# Reading an antibody interface on glycine cleavage H protein

One lysine sets this site apart: it carries the lipoyl group with which H protein shuttles intermediates through the glycine cleavage system. Our target is the lipoyl-binding domain of that protein from Porphyromonas gingivalis, and the binder is an antibody Fv.

Target: VVFIGITDYAQGELGEIVYVDVTTEGETLEADEVFGSIEAVKTVSDLMMPIAGEVLEVNPDLEEQPELVNSDPYGAGWIIKVK

Starting Fv: VH: EVQLVESGGGLVQPGGSLRLSCAASGFTLSRYNMNWVRQAPGKGLEWVGEIRNYLRDGTTHYAESVKGRFTISRDDSKNSLYLQMNSLKTEDTAVYYCARLKVTISVGGSFARYFDPWGQGTTVTVSS VL: DIVMTQTPLSLSVTPGQPASISCKSSQSLVSSNGFTFLNWVLQKPGQSPQRLIYEVSNRFSGVPDRFSGSGSGTDFTLKISRVEAEDVGVYYCMQALDLYTFGQGTKLEIK

A model of the two together, with the target as the first chain:
């Protein structure tokens, strides 16, 4: 099981994140396939799979607290779990 | 099937005005930064300007060559982008493209900022 | 404004031979977060521009692996290892760090 998020560098380039949209929970996706999107102040960004795998879980905290991706991208700001 | 279609090009005299339209389908236009890019006959691509998404209140930016003469706007109810061109000069003769700014992020560290899609273009000729 | 300078402005290449296009920017294209916002765009004859390479070296889906990008900072190169007839068109480098600027374009022809 691997936790997937974006880097501190990427969240810095996006700026303030207002919404994280992932509708692929339960799906098996290939590397580089889009698994979701982030709406940030600067624009909407697609999120791509780093490796092939099944999307086991979407971080439930991001619905109410999308800013966790900004403040704690390597911890509480995780986006999906993959196996 | 994400698509942009420009219209409104034509022949206009120097000093005249023209309004271009860009109809978007397959996505909500106001969520993205949108751009106009032009190409004079036999020349390269030149960025004209942008309008930023609704979270930034549609802030606009323009190339120096058009600042003060061109205005970008959008109409969310029609999912359409506009370019109002005033005080036209012969140098403004070009094919005008609209283009969506797309951002793609991968956990592997890539961060892409690029135009996709582009429209087919509409031709503006400024001539006596 | 960031100025993008391409050389050469025109290339005539025998099919199967390599081609190389240089792009130089007037200032670094590296953001404060370490990303390099340099793209390559192709405009085939009679067509709208289309995406080719992002962030210096990454090919978009459907782009043949004979295309490769390299470089850093202010100096960038697009290479085609074996030019094919379908590769004809005008190649532009484009910076996306501070608004957007295109190079002058490099016209690739088959001789």
């Amino acid at each position: 099981v691997v936790f997937i998020g974006i880097t501190d560098y990427a969240q810095g380039e996006l700026g303030e994140i207002v919404y994280v949209d992932v509708t692929t929970e339960g799906e098996t996706l290939e590397a580089d396939e889009v698994f979701g999107s982030i709406e940030a102040v600067k624009t909407v960004s697609d999120l791509m799979m780093p490796i092939a795998g099944e999307v086991l879980e979407v971080n439930p905290d991001l619905e109410e607290q999308p800013e966790l991706v900004n403040s704690d991208p390597y911890g509480a700001g995780w986006i999906i779990k993959v196996k | 099937e994400v698509q942009l279609v420009e219209s409104g090009g034509g022949l206009v005299q120097p000093g005249g005005s023209l309004r271009l339209s860009c109809a978007a389908s397959g996505f909500t236009l106001s969520r993205y930064n949108m751009n106009w890019v032009r190409q004079a006959p036999g020349k390269g691509l030149e960025w004209v300007g942008e309008i930023r998404n609704y979270l930034r209140d549609g802030t606009t930016h323009y190339a120096e060559s058009v600042k003060g003469r061109f205005t970008i706007s959008r109409d969310d109810s029609k999912n359409s982008l506009y370019l109002q061109m005033n005080s036209l000069k012969t140098e403004d003769t070009a094919v005008y493209y609209c283009a969506r700014l797309k951002v793609t992020i991968s956990v592997g560290g890539s961060f892409a900022r690029y135009f996709d899609p582009w429209g087919q273009g509409t031709t503006v000729t400024v001539s006596s | 404004d960031i100025v993008m300078t391409q050389t050469p402005l025109s290339l005539s290449v025998t099919p199967g031979q390599p081609a190389s296009i240089s792009c130089k920017s007037s200032q670094s294209l590296v953001s404060s977060n370490g990303f390099t916002f340099l793209n390559w765009v192709l405009q085939k004859p009679g067509q709208s521009p289309q995406r080719l390479i992002y962030e210096v070296s990454n090919r978009f889906s459907g782009v043949p692996d004979r295309f490769s990008g390299s470089g850093s900072g202010t100096d960038f190169t697009l290479k085609i290892s074996r030019v094919e007839a379908e590769d004809v068109g005008v190649y532009y480098c484009m910076q996306a760090l501070d608004l957007y600027t295109f190079g002058q374009g490099t016209k690739l022809e088959i001789k």

All structures and binding effects described here come from computation, not from experiment. Residues are numbered sequentially along each chain, not by an antibody scheme.

At the start, VH CDR-H1 and CDR-H2 meet the target around Glu39 and the lysine, Lys42. CDR-H3 pairs its backbone with a target strand at Asp46 and Met48, while VL CDR-L1 faces the target helix bearing Glu13. Each variant is made from the best design so far, the incumbent, and ranked against it. Its substitutions carry forward only if it takes over.

## 1. VH R31F + F111M

VH Arg31 forms a salt bridge with target Glu39 and touches Val44, while VH Phe111 rests on target Ala10, Glu13 and Leu14. Predicted binding is greatly reduced. No reliable pose emerges, so the lost charge, the lost ring or both could be responsible.

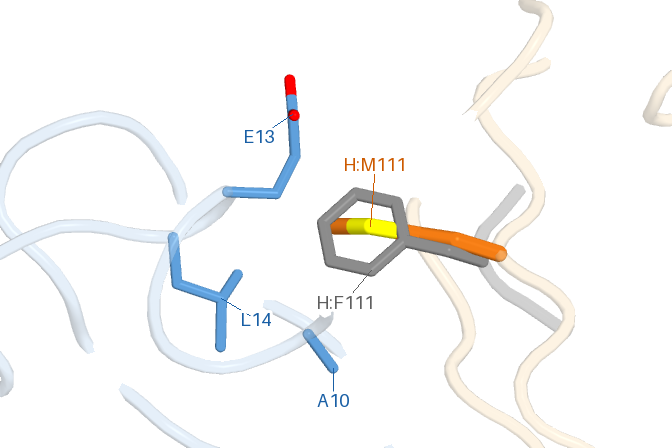
VH F111M, with the old side chain in gray, the new one in orange, and target Ala10, Glu13 and Leu14 in blue. Dashes in these pictures mark polar contacts in a single prediction; some don't hold up in repeat predictions, and the text doesn't count them.

## 2. VH R31K + F111E

The same positions change, one facing target Glu39 and the other the target helix. Computed binding drops steeply, and the complex cannot be modelled with confidence. Lysine keeps the positive charge, so suspicion falls on trading a ring for an acid beside target Glu13.

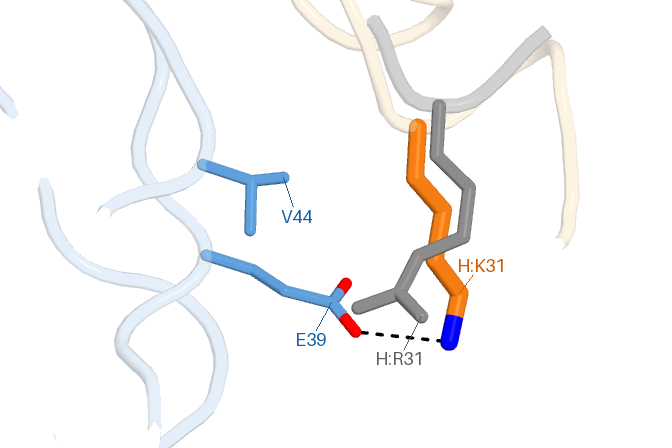
VH R31K with target Glu39 and Val44.

## 3. VH L55Y + V107S

VH Leu55 lies against target Val18, Glu39 and Val41, and VH Val107 against target Ile4, Gly5 and Pro50. Predicted binding is improved, making this the incumbent. Tyr55 keeps the valine contacts and hydrogen-bonds to Glu39, whereas Ser107 touches only Pro50. The new bond may outweigh the lost packing, though neither substitution is tested alone.

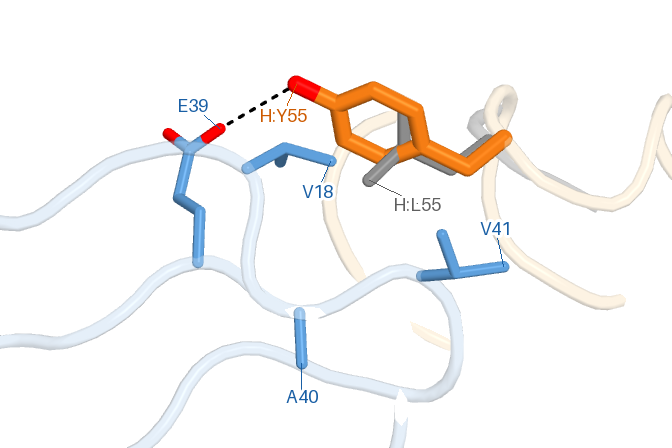
VH L55Y among target Val18, Glu39, Ala40 and Val41.

## 4. VH R31L + T104R

VH Arg31 pairs with target Glu39, and VH Thr104 leans on target Met48. Replacing both is expected to hurt badly. There is no dependable pose to inspect, but a missing salt bridge and crowding beside the strand are plausible causes.

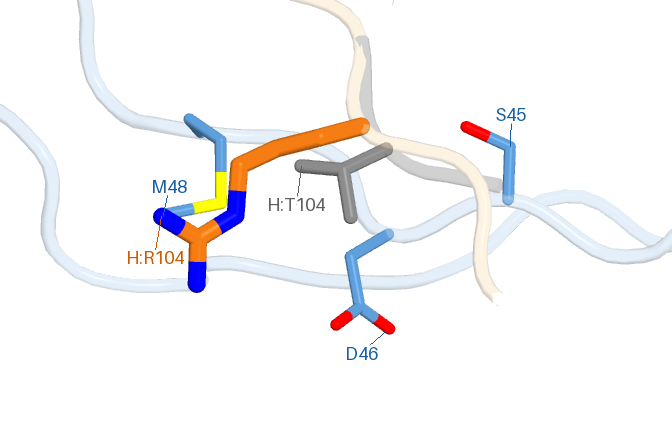
VH T104R beside target Ser45, Asp46 and Met48.

## 5. VH S107I + VL F37N

VH Ser107 touches target Pro50, and the ring of VL Phe37 meets target Glu13. Computed binding goes down sharply, leaving the Fv's placement uncertain. A small, polar asparagine may cover the helix poorly, but this variant cannot separate the two effects.

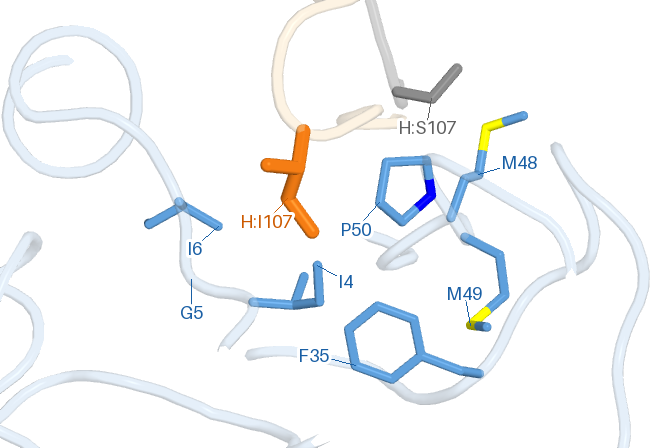
VH S107I near target Ile4, Ile6, Phe35 and Pro50.

## 6. VH R31K + I105M

VH Arg31 bridges to target Glu39, while VH Ile105 nestles among target Ile6, Ala10, Leu14, Ser45 and Leu47. Predicted binding is reduced. Lys31 retains the salt bridge and Met105 the backbone pairing, but packing against Ala10 and Ser45 disappears. Unbranched methionine may fill this pocket less well.

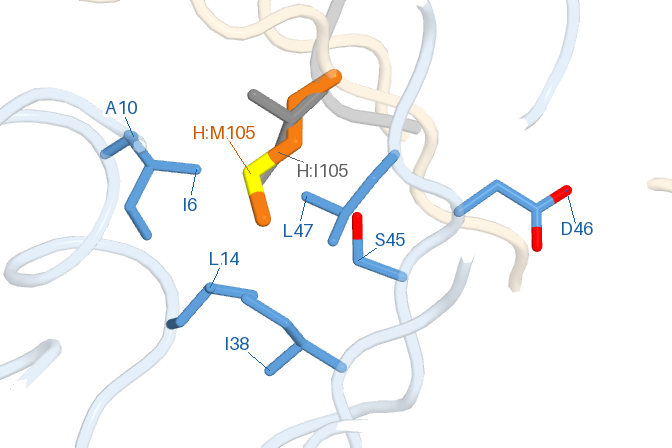
VH I105M amid target Ile6, Ala10, Leu14, Ser45 and Leu47.

## 7. VH Y32L + VL F35L

VH Tyr32 contacts target Val44, and VL Phe35 spans target Tyr9, Ala10 and Glu13. With leucine at both, computed binding falls a long way. No trustworthy pose results. Perhaps leucine cannot replace the broad face of one or both rings.

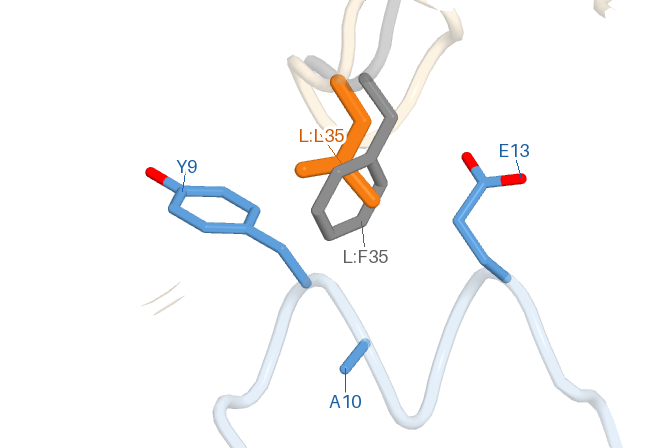
VL F35L facing target Tyr9, Ala10 and Glu13.

## 8. VH Y55R

VH Tyr55 hydrogen-bonds to target Glu39 and lies across Val18 and Val41. Computed binding goes up, and Arg55 joins the incumbent. Arginine still touches the valines and now forms a salt bridge with Glu39. It probably suits this mixed patch because its long stem can pack while its tip complements the acid.

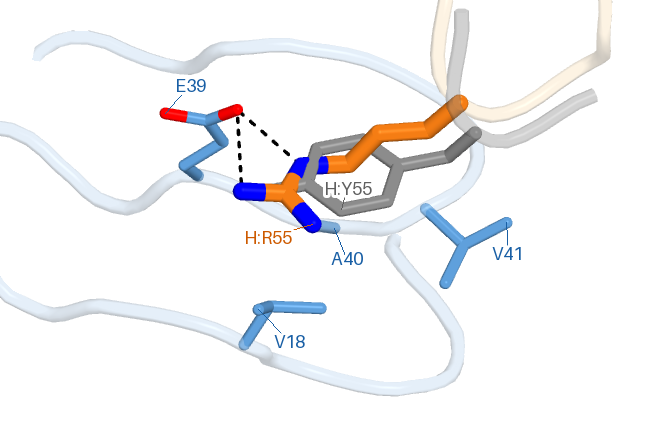
VH Y55R with target Val18, Glu39, Ala40 and Val41.

## 9. VH I105R + G109S

VH Ile105 occupies the pocket between the target's helix and strand, while VH Gly109 just grazes target Thr7. Predicted binding is much reduced, with no convincing pose. Burying arginine among nonpolar side chains is a likely cost, although losing glycine's flexibility may also matter.

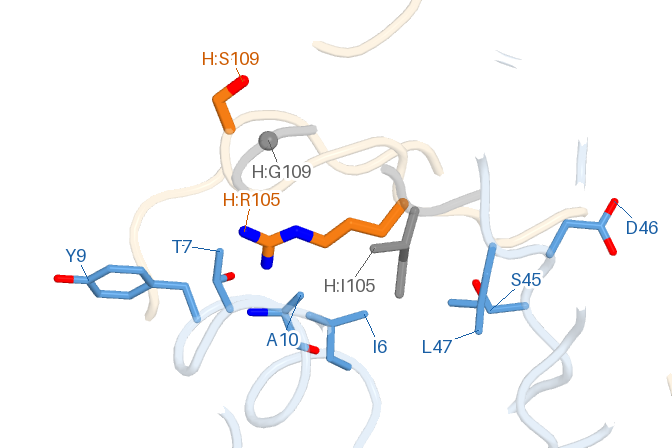
VH I105R + G109S laid onto the incumbent's pose, near target Ile6, Thr7, Ala10 and Leu47.

## 10. VH S106F + S107I

These VH serines touch target Met48 and Pro50, respectively. The pair of substitutions is expected to help, and both enter the incumbent. VH Phe106 contacts target Asp32 and Met48. VH Ile107 reaches target Ile4, Gly5, Ile6, Phe35 and Pro50, and adds a backbone hydrogen bond to Met48.

Broader nonpolar packing and longer strand pairing probably explain the gain, though the credit cannot be divided. Since Ile107 is accommodated here, VL F37N looks the likelier problem in variant 5.

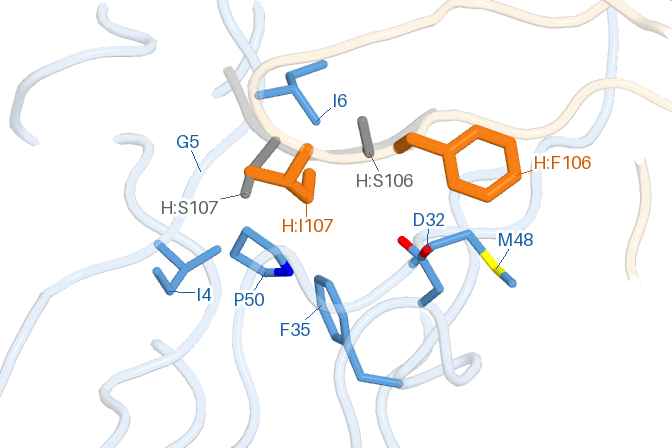
VH S106F + S107I with target Ile4, Ile6, Asp32, Phe35, Met48 and Pro50.

## 11. VH T104K + VL F37Y

VH Thr104 sits against target Met48, and VL Phe37 against target Glu13. Computed binding goes down heavily. Both new residues keep those contacts, and Tyr37 even adds a hydrogen bond to Glu13, so local contacts do not explain the drop. Elsewhere, VH Ile105 loses target Ala10 and VH Ile107 loses its backbone bond to Met48, suggesting that CDR-H3 shifts.

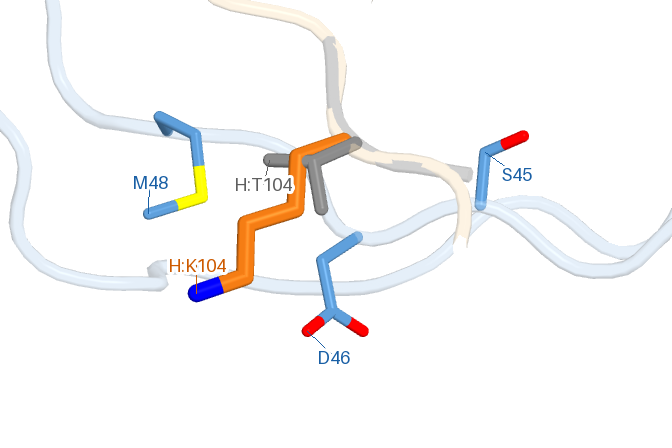
VH T104K alongside target Ser45, Asp46 and Met48.

## 12. VH T104H + I105K

VH Thr104 touches target Met48, while neighbouring VH Ile105 fills the pocket and bonds to the target strand through its backbone. A large loss of binding is predicted. The pose is unresolved, but as in variant 9, a charge in the nonpolar pocket is a reasonable suspect.

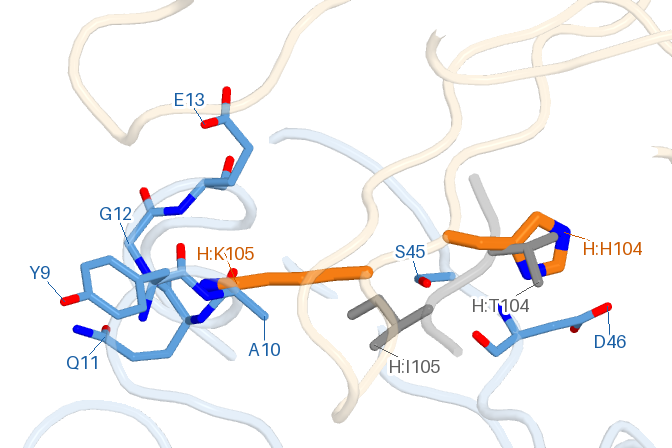
VH T104H + I105K laid onto the incumbent's pose, near target Ala10, Glu13, Ser45 and Asp46.

## 13. VH R55Y + VL S31H

VH Arg55 forms a salt bridge with target Glu39, and VL Ser31 hydrogen-bonds to target Glu13. These substitutions are expected to hurt severely, and they yield no reliable complex. Tyrosine already ranks below arginine at VH 55, and histidine may be too bulky for the serine's place.

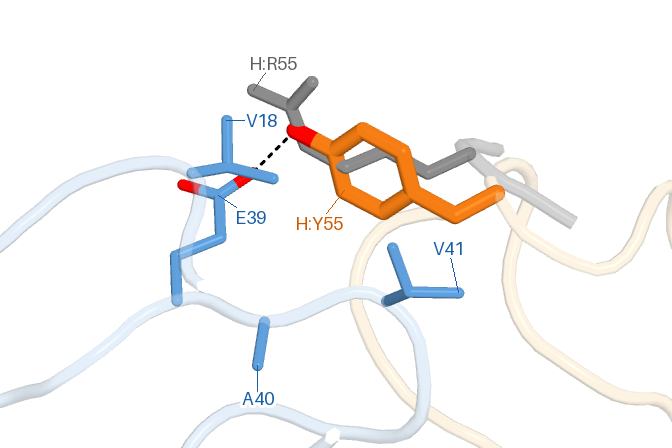
VH R55Y near target Val18, Glu39, Ala40 and Val41.

## 14. VL S31A

VL Ser31, a hydrogen-bond partner of target Glu13, now changes alone. Predicted binding is sharply reduced. The new contacts cannot be established, but alanine differs only in lacking the hydroxyl, which suggests that its bond to Glu13 matters.

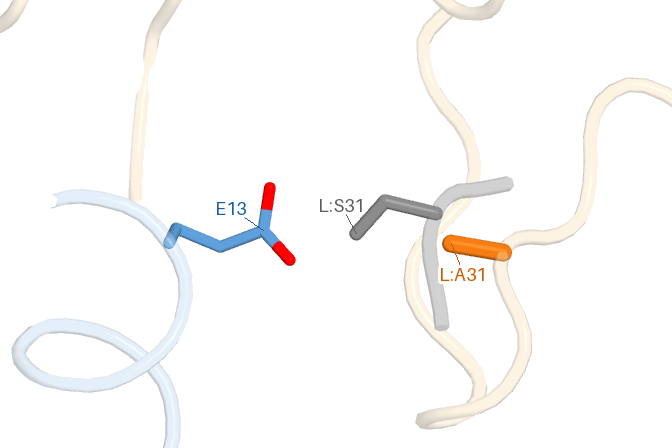
VL S31A opposite target Glu13.

## 15. VH I105L

VH Ile105, surrounded by target Ile6, Ala10, Leu14, Ser45 and Leu47, becomes its isomer. Computed binding falls far below the incumbent's. Leu105 keeps its backbone bonds but no longer packs against Leu14 or Ser45, and VH Ile107 loses its backbone bond to target Met48. The pocket appears to select for shape as well as hydrophobicity, down to where the side chain branches.

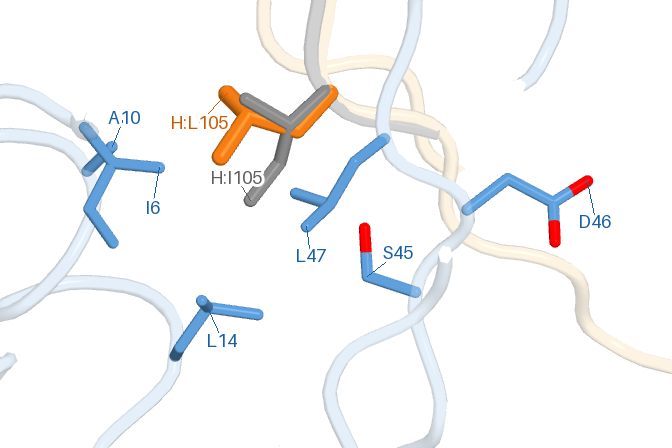
VH I105L among target Ile6, Ala10, Leu14, Ser45 and Leu47.

## 16. VH R55L

VH Arg55 lies over target Val18 and Val41 and pairs with Glu39. Restoring the starting leucine greatly reduces predicted binding. Leu55 touches the same residues without the salt bridge. Nearby, VH Asn53 loses its hydrogen bond to the backbone of target Lys42, and VH Arg56 loses contact with that lysine. Arg55 may therefore both supply charge and help seat CDR-H2.

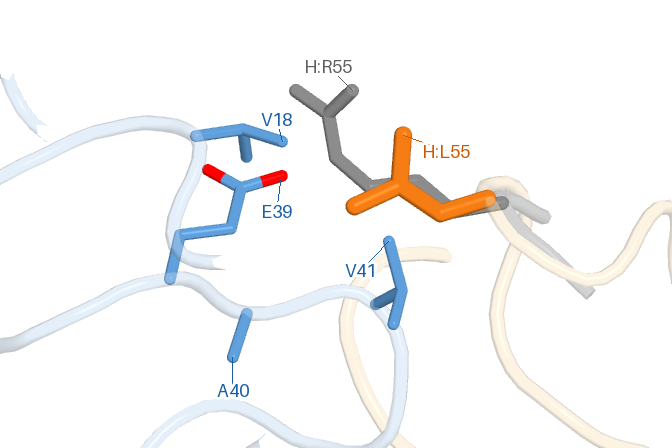
VH R55L against target Val18, Glu39, Ala40 and Val41.

## What this target wants

The best design overall is variant 10. It differs from the start by VH L55R + S106F + V107I, and its predicted binding is greatly improved, with a confidently modelled interface.

Final Fv: VH: EVQLVESGGGLVQPGGSLRLSCAASGFTLSRYNMNWVRQAPGKGLEWVGEIRNYRRDGTTHYAESVKGRFTISRDDSKNSLYLQMNSLKTEDTAVYYCARLKVTIFIGGSFARYFDPWGQGTTVTVSS VL: DIVMTQTPLSLSVTPGQPASISCKSSQSLVSSNGFTFLNWVLQKPGQSPQRLIYEVSNRFSGVPDRFSGSGSGTDFTLKISRVEAEDVGVYYCMQALDLYTFGQGTKLEIK

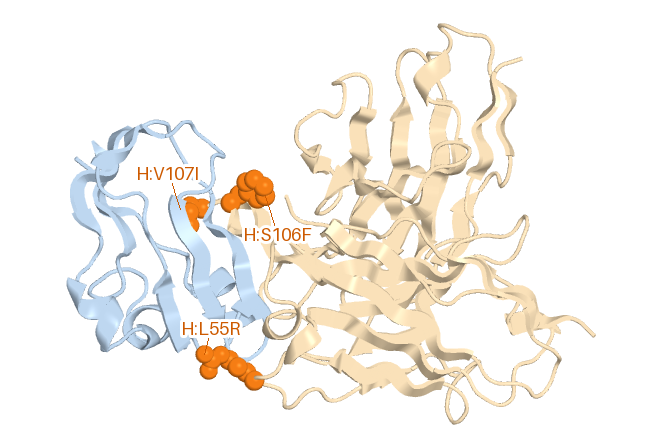
The final complex, with the target in pale blue, the Fv in pale orange and side chains that differ from the start as orange spheres.

The predictions favor a CDR-H3 whose backbone pairs with target Asp46 and Met48 through VH 103, 105 and 107. Isoleucine is preferred in the pocket at VH 105, where even leucine is costly, and every variant with methionine or a positive charge there ranks lower. Phenylalanine at VH 106 and isoleucine at VH 107 are favored as a pair.

On either side, the target's glutamates call for different partners. Glu39 is best served in these models by arginine at VH 55, alongside VH Arg31. Glu13 favors the small hydroxyl side chain of VL Ser31, surrounded by the rings of VL Phe35, VL Phe37 and VH Phe111.

The clearest predicted risks are removing the charge at VH 55, the hydroxyl at VL 31 or the isoleucine shape at VH 105. Replacing interface aromatics with non-aromatic residues, or putting a large basic residue at VH 104, also looks unfavorable, though that evidence comes only from paired substitutions.